Client: My target is a DUF4325 domain-containing protein from Sphingobacteriaceae, possibly just one domain of it: MDLMISQVIDGNTAIAPSKGESVHEKIKQALIDQETVILDFTGMELMTTAFLNSAIGQLYAEFSTELLRDKLKIKWISQSDAVLLKKVTDTAKIYFANPADFEGNINERING

The starting binder is a nanobody: QVQLVESGGGLVQAGGSLRLSCAASGYNFRFPAMGWYRQAPGKERELVAGINARGDNTYYADSVKGRFTISRDNAKNTVYLQMNSLKPEDTAVYYCAAGRYGAPIKRYWGQGTQVTVSS

The predicted pose of the binder on its target:
């Protein structure tokens, strides 16, 4: 399934967590249906960690790293957005594996 | 609004068993970690057991290892604590807790359920 972010959020500015939730639900439904998702970043001008946490980071709560590596593909992402996405996914992998961290995002503590 | 509702507490004799349940609602995402804290009179609240979002990693306090088992049913948004071989020292209010990812709220608490273990 090809999923264009700009079409899902009806815009090229991905700031709000609520816009991330819209993308998240489409990815999740496709993965539950055992489809490969190709997430297309064409036309995106601004992206935040808040958006990416909601859209993609939260997937690590339900899907293994191995499944997401195999079934969630990225295309047409800028280099700067790819760096941001890597930080989001690296943090999410650690955070959702932890059975005892009830106090917050490890990335926030490390960067503080 | 997120709600965590505990059940299953009560009075039990030493050596007995109880199963605590915590049903979560009001959140569109799966919680990263869920678990159980307990607080005995005059003591600080302590983490007893935790389980990660997918259910493949667990934590137990040393005082409960081998006696307590945490599990989670994500279809029901519910976490369980099976408490076996209970001791008077396990007497406390048990609180369900859920972790936070990417939000300003650090964690969510239930209202608590009393567990009393008599000798």
């Amino acid at each position: 399934m090809d999923l264009m972010i700009s079409q899902v959020i009806d815009g090229n500015t991905a700031i709000a967590p609520s816009k991330g939730e819209s993308v998240h639900e489409k990815i999740k439904q496709a993965l539950i249906d055992q489809e490969t998702v190709i997430l297309d970043f064409t036309g995106m001008e601004l992206m935040t960690t808040a958006f990416l946490n909601s859209a993609i980071g939260q997937l690590y709560a339900e899907f293994s790293t191995e499944l997401l590596r195999d079934k969630l593909k990225i295309k047409w992402i800028s280099q700067s957005d790819a760096v941001l996405l890597k930080k989001v996914t690296d943090t999410a992998k650690i955070y959702f594996a932890n059975p005892a961290d009830f106090e917050g995002n490890i990335n926030e503590r490390i960067n503080g | 609004q997120v709600q965590l509702v505990e059940s299953g507490g009560g009075l039990v004799q030493a050596g007995g068993s109880l199963r605590l349940s915590c049903a979560a609602s009001g959140y569109n995402f799966r919680f990263p970690a869920m678990g159980w804290y307990r607080q005995a009179p005059g003591k600080e609240r302590e983490l007893v057991a935790g389980i990660n979002a997918r259910g493949d990693n667990t934590y137990y306090a040393d005082s409960v290892k081998g006696r307590f088992t945490i599990s989670r049913d994500n279809a029901k948004n519910t976490v369980y604590l099976q408490m076996n071989s209970l001791k008077p020292e396990d007497t406390a209010v048990y609180y369900c807790a859920a972790g936070r990812y990417g939000a300003p709220i650090k964690r969510y608490w239930g209202q608590g359920t009393q567990v009393t273990v008599s000798s």

Where does it sit?

Consultant: Against target helices bearing E21, H24, Q58, E62, Y95 and F96, and a target loop running from N98 to G104. Numbering is sequential along each chain, with no antibody scheme. All structures and binding effects here are computed rather than measured.

Client: If R to K at position 30 goes into the binder, is the complex more or less stable?

Consultant: Less stable, by prediction. In CDR1, R30 forms a salt bridge with target E62 and a hydrogen bond to the backbone of target A61. Lysine keeps the charge but turns to target E21 and H24, which binder F29 stops touching. The starting design remains the baseline, the best so far, on which each mutant is built.

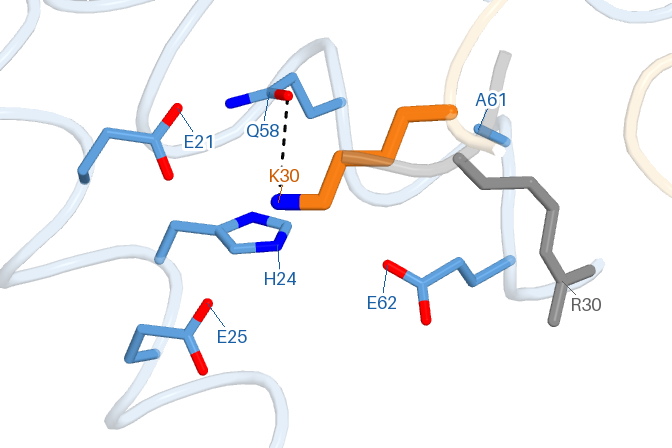
R to K at position 30, with the old side chain gray, the new one orange, and target residues including E21, H24 and E62 blue. Dashes in these pictures mark polar contacts in a single prediction; only those that persist from model to model count as bonds in the text.

Client: Should R to H at position 30 bind worse than the baseline?

Consultant: Yes, it is predicted to bind far worse. Histidine hydrogen-bonds to target E62 but gives up the salt bridge and the hold on target A61. Together with lysine, this suggests that arginine's reach and charged, forked tip both matter.

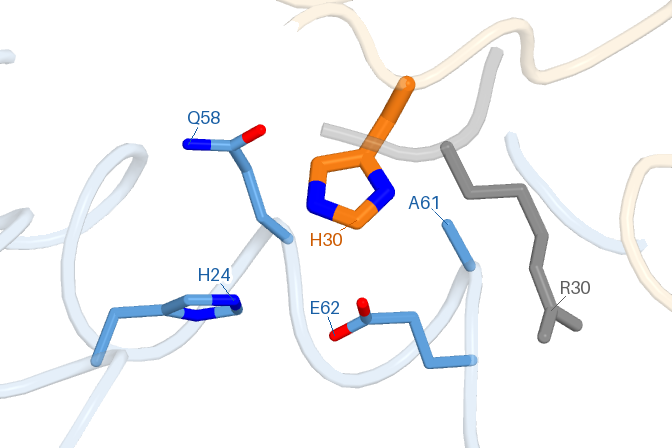
R to H at position 30, with target Q58, A61 and E62.

Client: Does F to D at position 29, with R to K at position 107, improve affinity?

Consultant: No, predicted affinity is far poorer. In CDR1, F29 lies against target E21, H24, S54 and Q58. Aspartate pairs with target K28, but sacrifices the ring and brings its negative charge near target E25. In CDR3, lysine keeps arginine's contacts with target F102 and E103, so position 29 is the likelier cause, though it is not isolated.

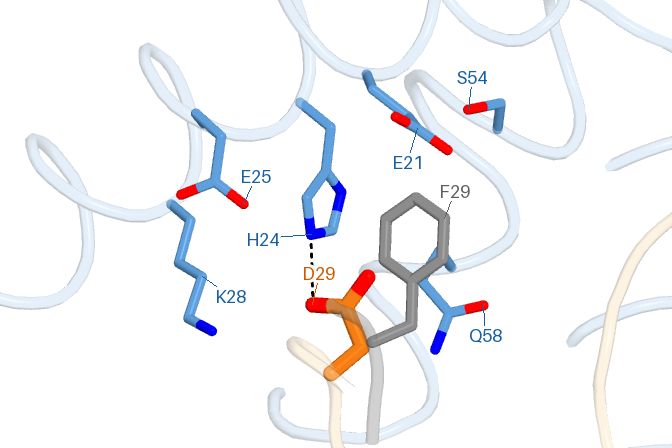
F to D at position 29, with target H24, E25, K28 and Q58.

Client: Should I prioritize P to F at position 32 with G to R at position 99?

Consultant: No, predicted binding falls. In CDR1, P32 rests on target Y95 and F96, whereas phenylalanine finds no lasting contact. The new CDR3 arginine reaches target Y95, D101 and F102, but the binder shifts and its F29 leaves target E21 and H24. Either substitution could be responsible.

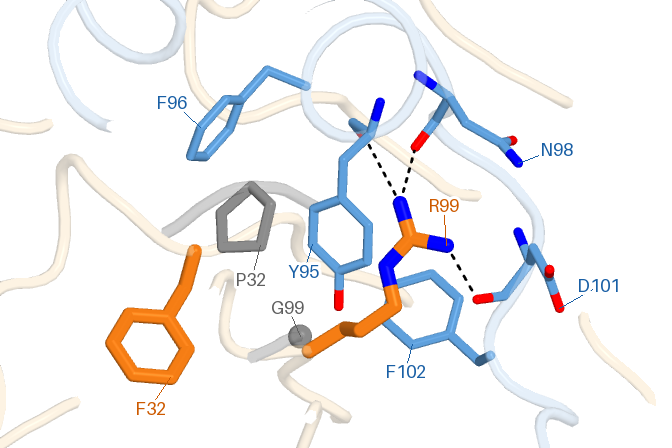
P to F at position 32 and G to R at position 99, with target Y95, F96, D101 and F102.

Client: Claim: F to N at position 29 with R to F at position 100 makes a better binder. Agree or disagree?

Consultant: Disagree; it is expected to bind far worse. The mutant removes the F29 ring and replaces CDR3's R100, whose backbone hydrogen-bonds to target Y95. It cannot be placed reliably on the target, so its new contacts are unknown.

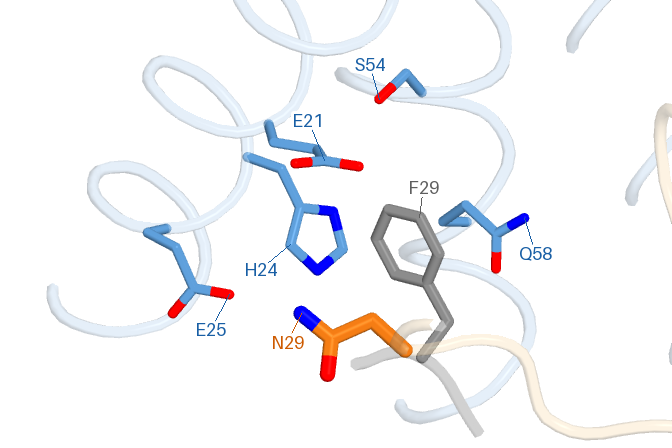
F to N at position 29, with target E21, H24, S54 and Q58.

Client: With P to L at position 32 alone, is the complex more or less stable?

Consultant: Less stable, as modelled. Like phenylalanine, leucine fails to keep proline's contact with target Y95 and F96, and binder F29 again loses packing. Proline's compact, rigid ring may hold CDR1 in a shape that larger hydrophobic residues cannot.

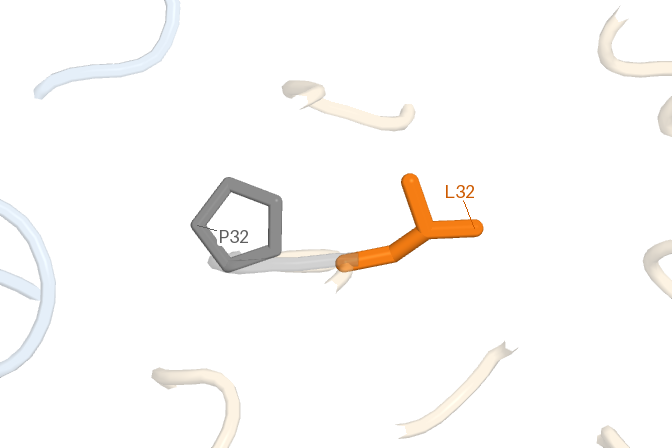
P to L at position 32, with the old binder laid onto the new pose and no target residue near enough to draw.

Client: Should R to F at position 100, by itself, bind worse than the baseline?

Consultant: Yes, far worse in the prediction, with no dependable placement. This substitution is therefore damaging even with binder F29 intact. Since R100 bonds to target Y95 through its backbone, the contacts don't explain why the side chain matters.

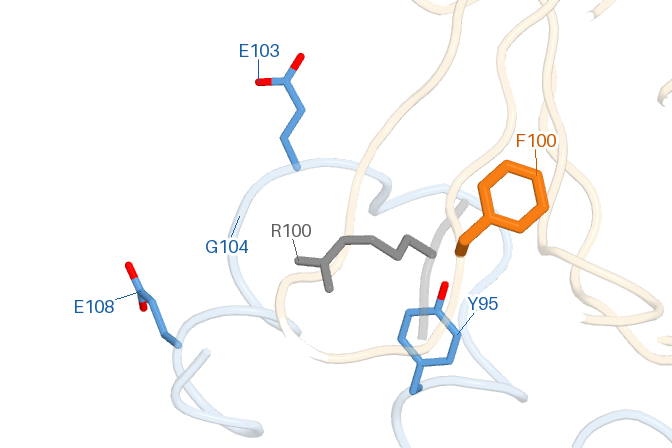
R to F at position 100, with target Y95, E103 and E108.

Client: Does T to I at position 58, with A to F at position 98, give better affinity?

Consultant: No, computed affinity is far poorer. T58 in CDR2 only grazes target P99, as A98 in CDR3 does target F102. The added bulk might disturb the binder's loops, but the mutant's position is too uncertain to tell.

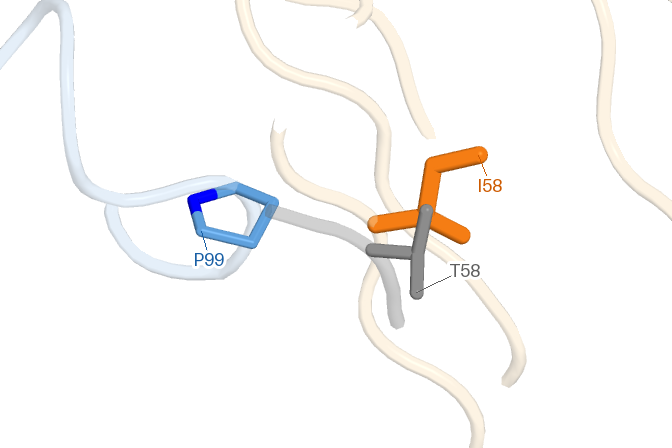
T to I at position 58, with target P99.

Client: Should I prioritize I to V at position 51 with Y to W at position 101?

Consultant: Yes, predicted binding rises, and both substitutions enter the baseline. In CDR3, Y101 nestles among target N53, G57, Q58, A92, Y95 and F96. Tryptophan keeps these, adds target T91 and hydrogen-bonds to the backbone of N53, so its larger ring plausibly fills the pocket better. In CDR2, valine loses isoleucine's backbone bond to target P99, and binder N52 loses its bond to target F96. This mutant cannot separate the two substitutions' effects.

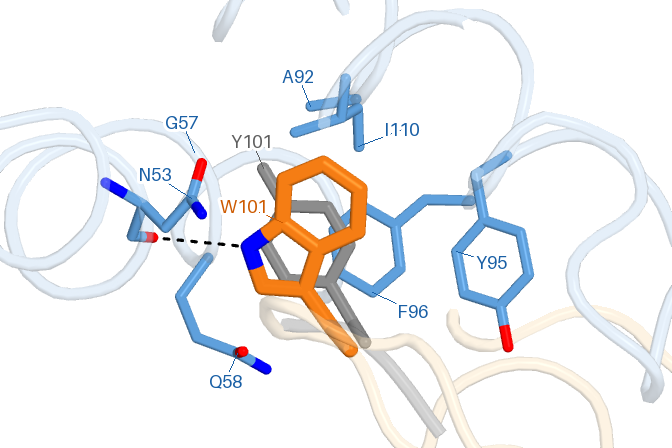
Y to W at position 101, with target N53, A92, Y95 and F96.

Client: Claim: F to S at position 29 with W to I at position 101 beats the new baseline. Agree?

Consultant: Disagree; predicted binding is far worse, and no trustworthy pose emerges. Two well-packed aromatic rings give way to smaller side chains, probably leaving target surface uncovered, though the share of each is unknown.

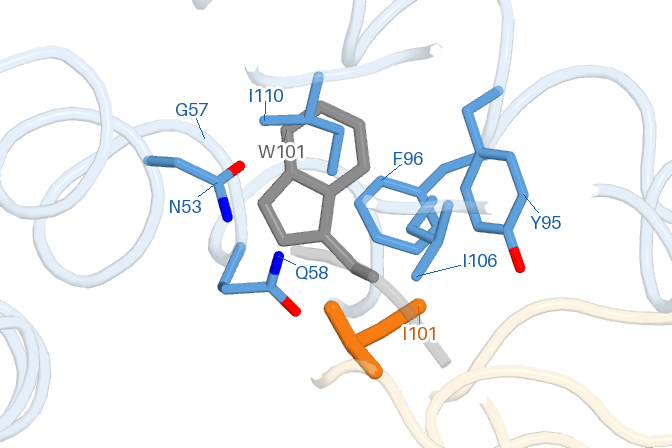
W to I at position 101, with target N53, Q58, Y95 and F96.

Client: If N to D at position 52 and Y to T at position 59 go in, is the complex more or less stable?

Consultant: Far less stable, by prediction. In CDR2, N52 hydrogen-bonds to the backbone of target A97, and Y59 covers target P99 and A100. Aspartate cannot donate that bond and threonine has no ring. Either might matter, but the mutant's placement is unresolved.

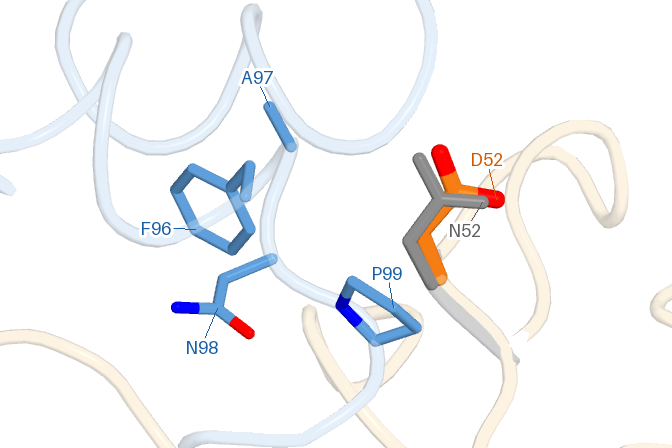
N to D at position 52, laid onto the earlier design's pose, with target F96, A97 and P99.

Client: Should R to F at position 100 with G to R at position 102 bind worse than the baseline?

Consultant: Yes, it is expected to bind far worse. Both CDR3 positions only skim the target, before and after. The losses lie elsewhere, including hydrogen bonds from binder Y27 to target Q58 and from binder R54 to target Y60. A nearby arginine apparently does not make up for replacing R100.

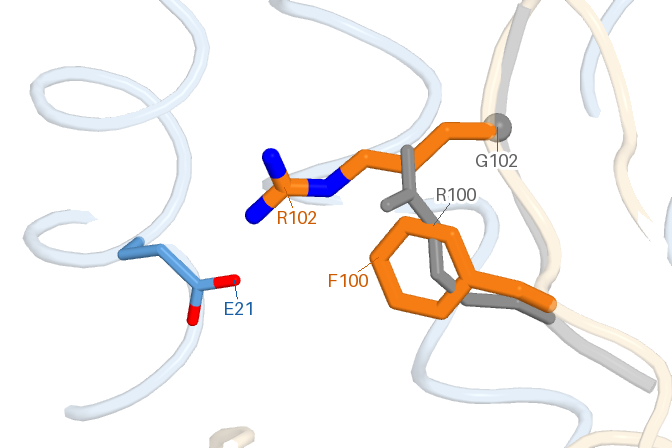
R to F at position 100 and G to R at position 102, with target E21.

Client: Does R to N at position 30, with M to F at position 34, improve affinity?

Consultant: No, modelled affinity is far poorer, with no reliable pose. Asparagine is short and neutral, so it cannot reproduce R30's salt bridge to target E62. That fits the other mutants at position 30, although replacing binder M34, which only brushes target F102, may contribute.

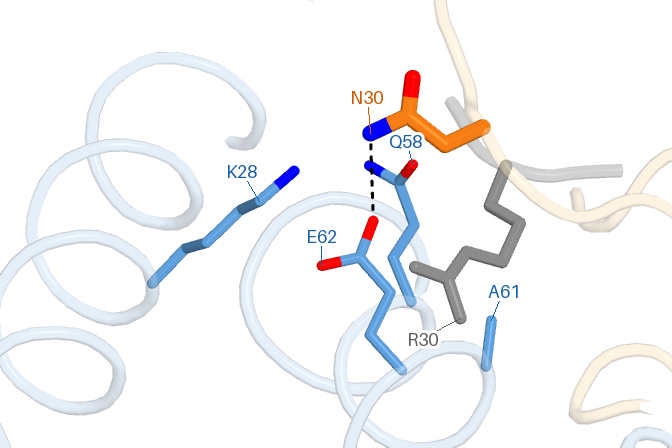
R to N at position 30, with target Q58, A61 and E62.

Client: Should I prioritize G to R at position 35?

Consultant: No, predicted binding falls sharply. This CDR1 glycine lightly touches target F102. Arginine gains a salt bridge to target D101 and bonds to the backbone of target N98 and P99, yet binder Y27 and F29 lose contacts. Making room for it probably unsettles the other end of the interface.

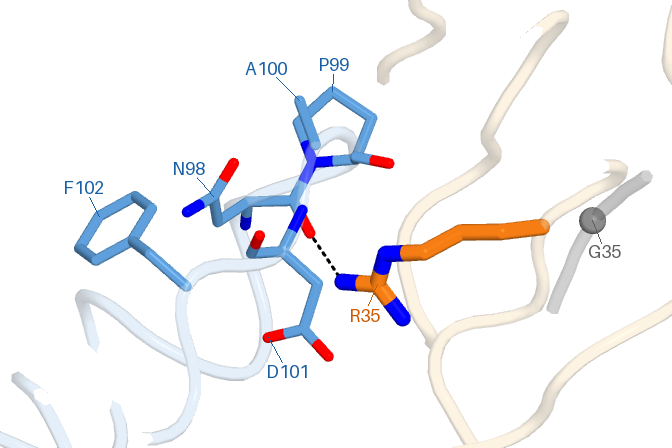
G to R at position 35, with target N98, P99, D101 and F102.

Client: Claim: N to D at position 28 with T to D at position 58 makes a better binder. Agree?

Consultant: Disagree; it is predicted to bind far worse and cannot be positioned with confidence. Binder N28 and T58 sit at the fringe, by target E21 and P99 respectively. Repulsion between the new D28 and target E21 is possible, but unproven.

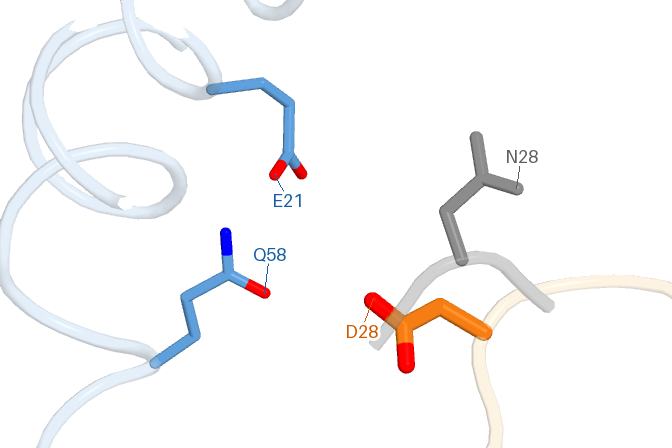
N to D at position 28, with target E21 and Q58.

Client: With N to D at position 57, is the complex more or less stable?

Consultant: More stable, as computed, so this substitution joins the baseline. In CDR2, aspartate still lies against target P99 but loses asparagine's bond to the backbone of target A97. Elsewhere, binder N28 gains a hydrogen bond to target E21. The local contacts don't explain the improvement.

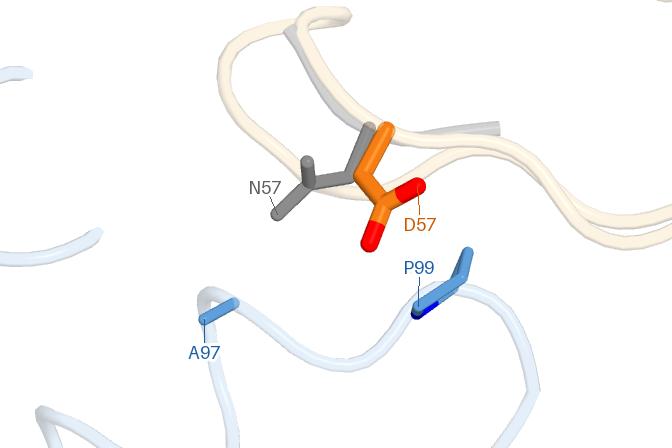
N to D at position 57, with target A97 and P99.

Client: Should Y to F at position 59 with G to E at position 102 bind worse than that baseline?

Consultant: Yes, far worse by prediction. Phenylalanine preserves tyrosine's packing against target P99 and A100. Glutamate finds no steady partner where glycine grazes target N53, and binder Y27, N28 and I105 each lose a contact. CDR3 may need glycine's flexibility, but position 102 is not changed alone.

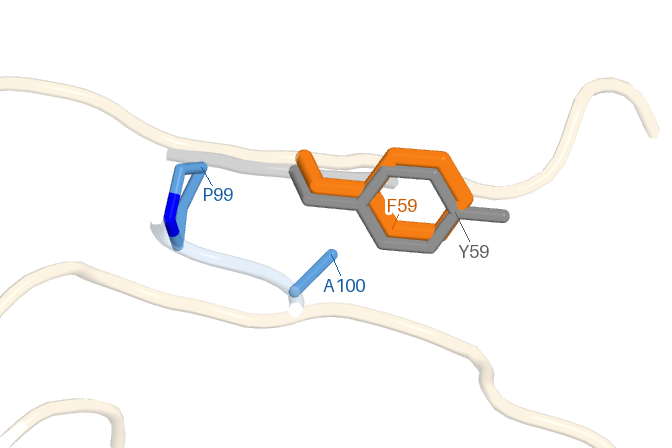
Y to F at position 59, with target P99 and A100.

Client: Does W to Y at position 101 give better affinity?

Consultant: No, expected affinity is far poorer, and the pose becomes uncertain. This isolates tryptophan's value in the present baseline and supports the idea that it fills the pocket by target T91 and Y95 better. The starting design does dock with tyrosine, so the size of the loss may depend on binder V51 and D57.

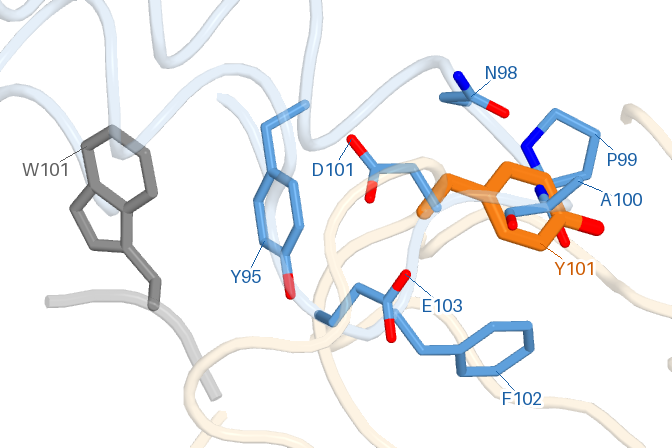
W to Y at position 101, laid onto the earlier design's pose, with target Y95, P99 and F102.

Client: Should I prioritize R to T at position 100 with W to S at position 101?

Consultant: No, predicted binding falls steeply, leaving no credible placement. Serine is too small to span the pocket between target N53 and F96, which is probably the main loss. Replacing binder R100 may also hurt, despite its faint contact with target Y95.

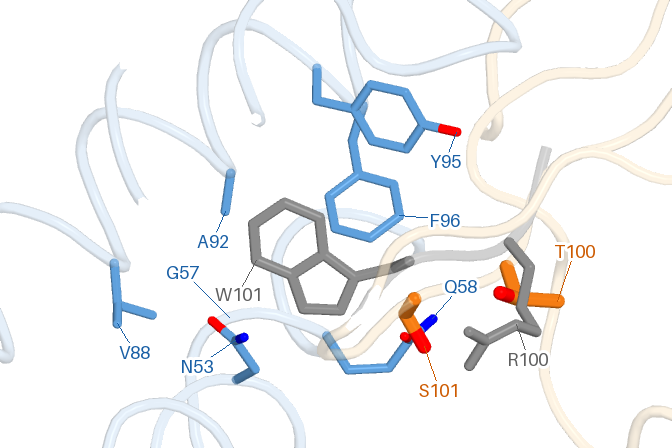
R to T at position 100 and W to S at position 101, laid onto the earlier design's pose, with target N53, Y95 and F96.

Client: Which design is best overall?

Consultant: The one carrying I to V at position 51, N to D at position 57 and Y to W at position 101. It is predicted to bind far better than the start, with a confidently modelled interface: QVQLVESGGGLVQAGGSLRLSCAASGYNFRFPAMGWYRQAPGKERELVAGVNARGDDTYYADSVKGRFTISRDNAKNTVYLQMNSLKPEDTAVYYCAAGRWGAPIKRYWGQGTQVTVSS

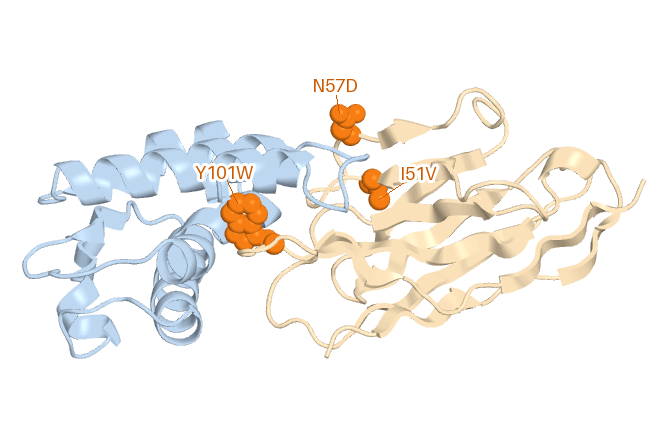
The final complex, with the target pale blue, the binder pale orange and the side chains that differ from the start as orange spheres.

Client: So what does this target want from a binder?

Consultant: The predictions favor tryptophan at binder position 101, in the pocket lined by target N53, T91, Y95 and F96. In CDR1 they favor an aromatic ring at 29 against target H24 and Q58, arginine at 30 for target A61 and E62, and proline at 32 against target Y95 and F96.

Along the target loop, the favored design sets binder N52, D57 and Y59 around target P99, and binder A33, Y37, L47 and R107 around target F102, with R107 also pairing with target E103. Aspartate at 57 helps on its own, while valine at 51 has no separate evidence.

The predictions argue against shrinking the binder's aromatic anchors, putting phenylalanine at 100, or replacing glycine with a long side chain at 35 and, less certainly, 102. They also discourage gaining a salt bridge at the expense of CDR1's existing contacts.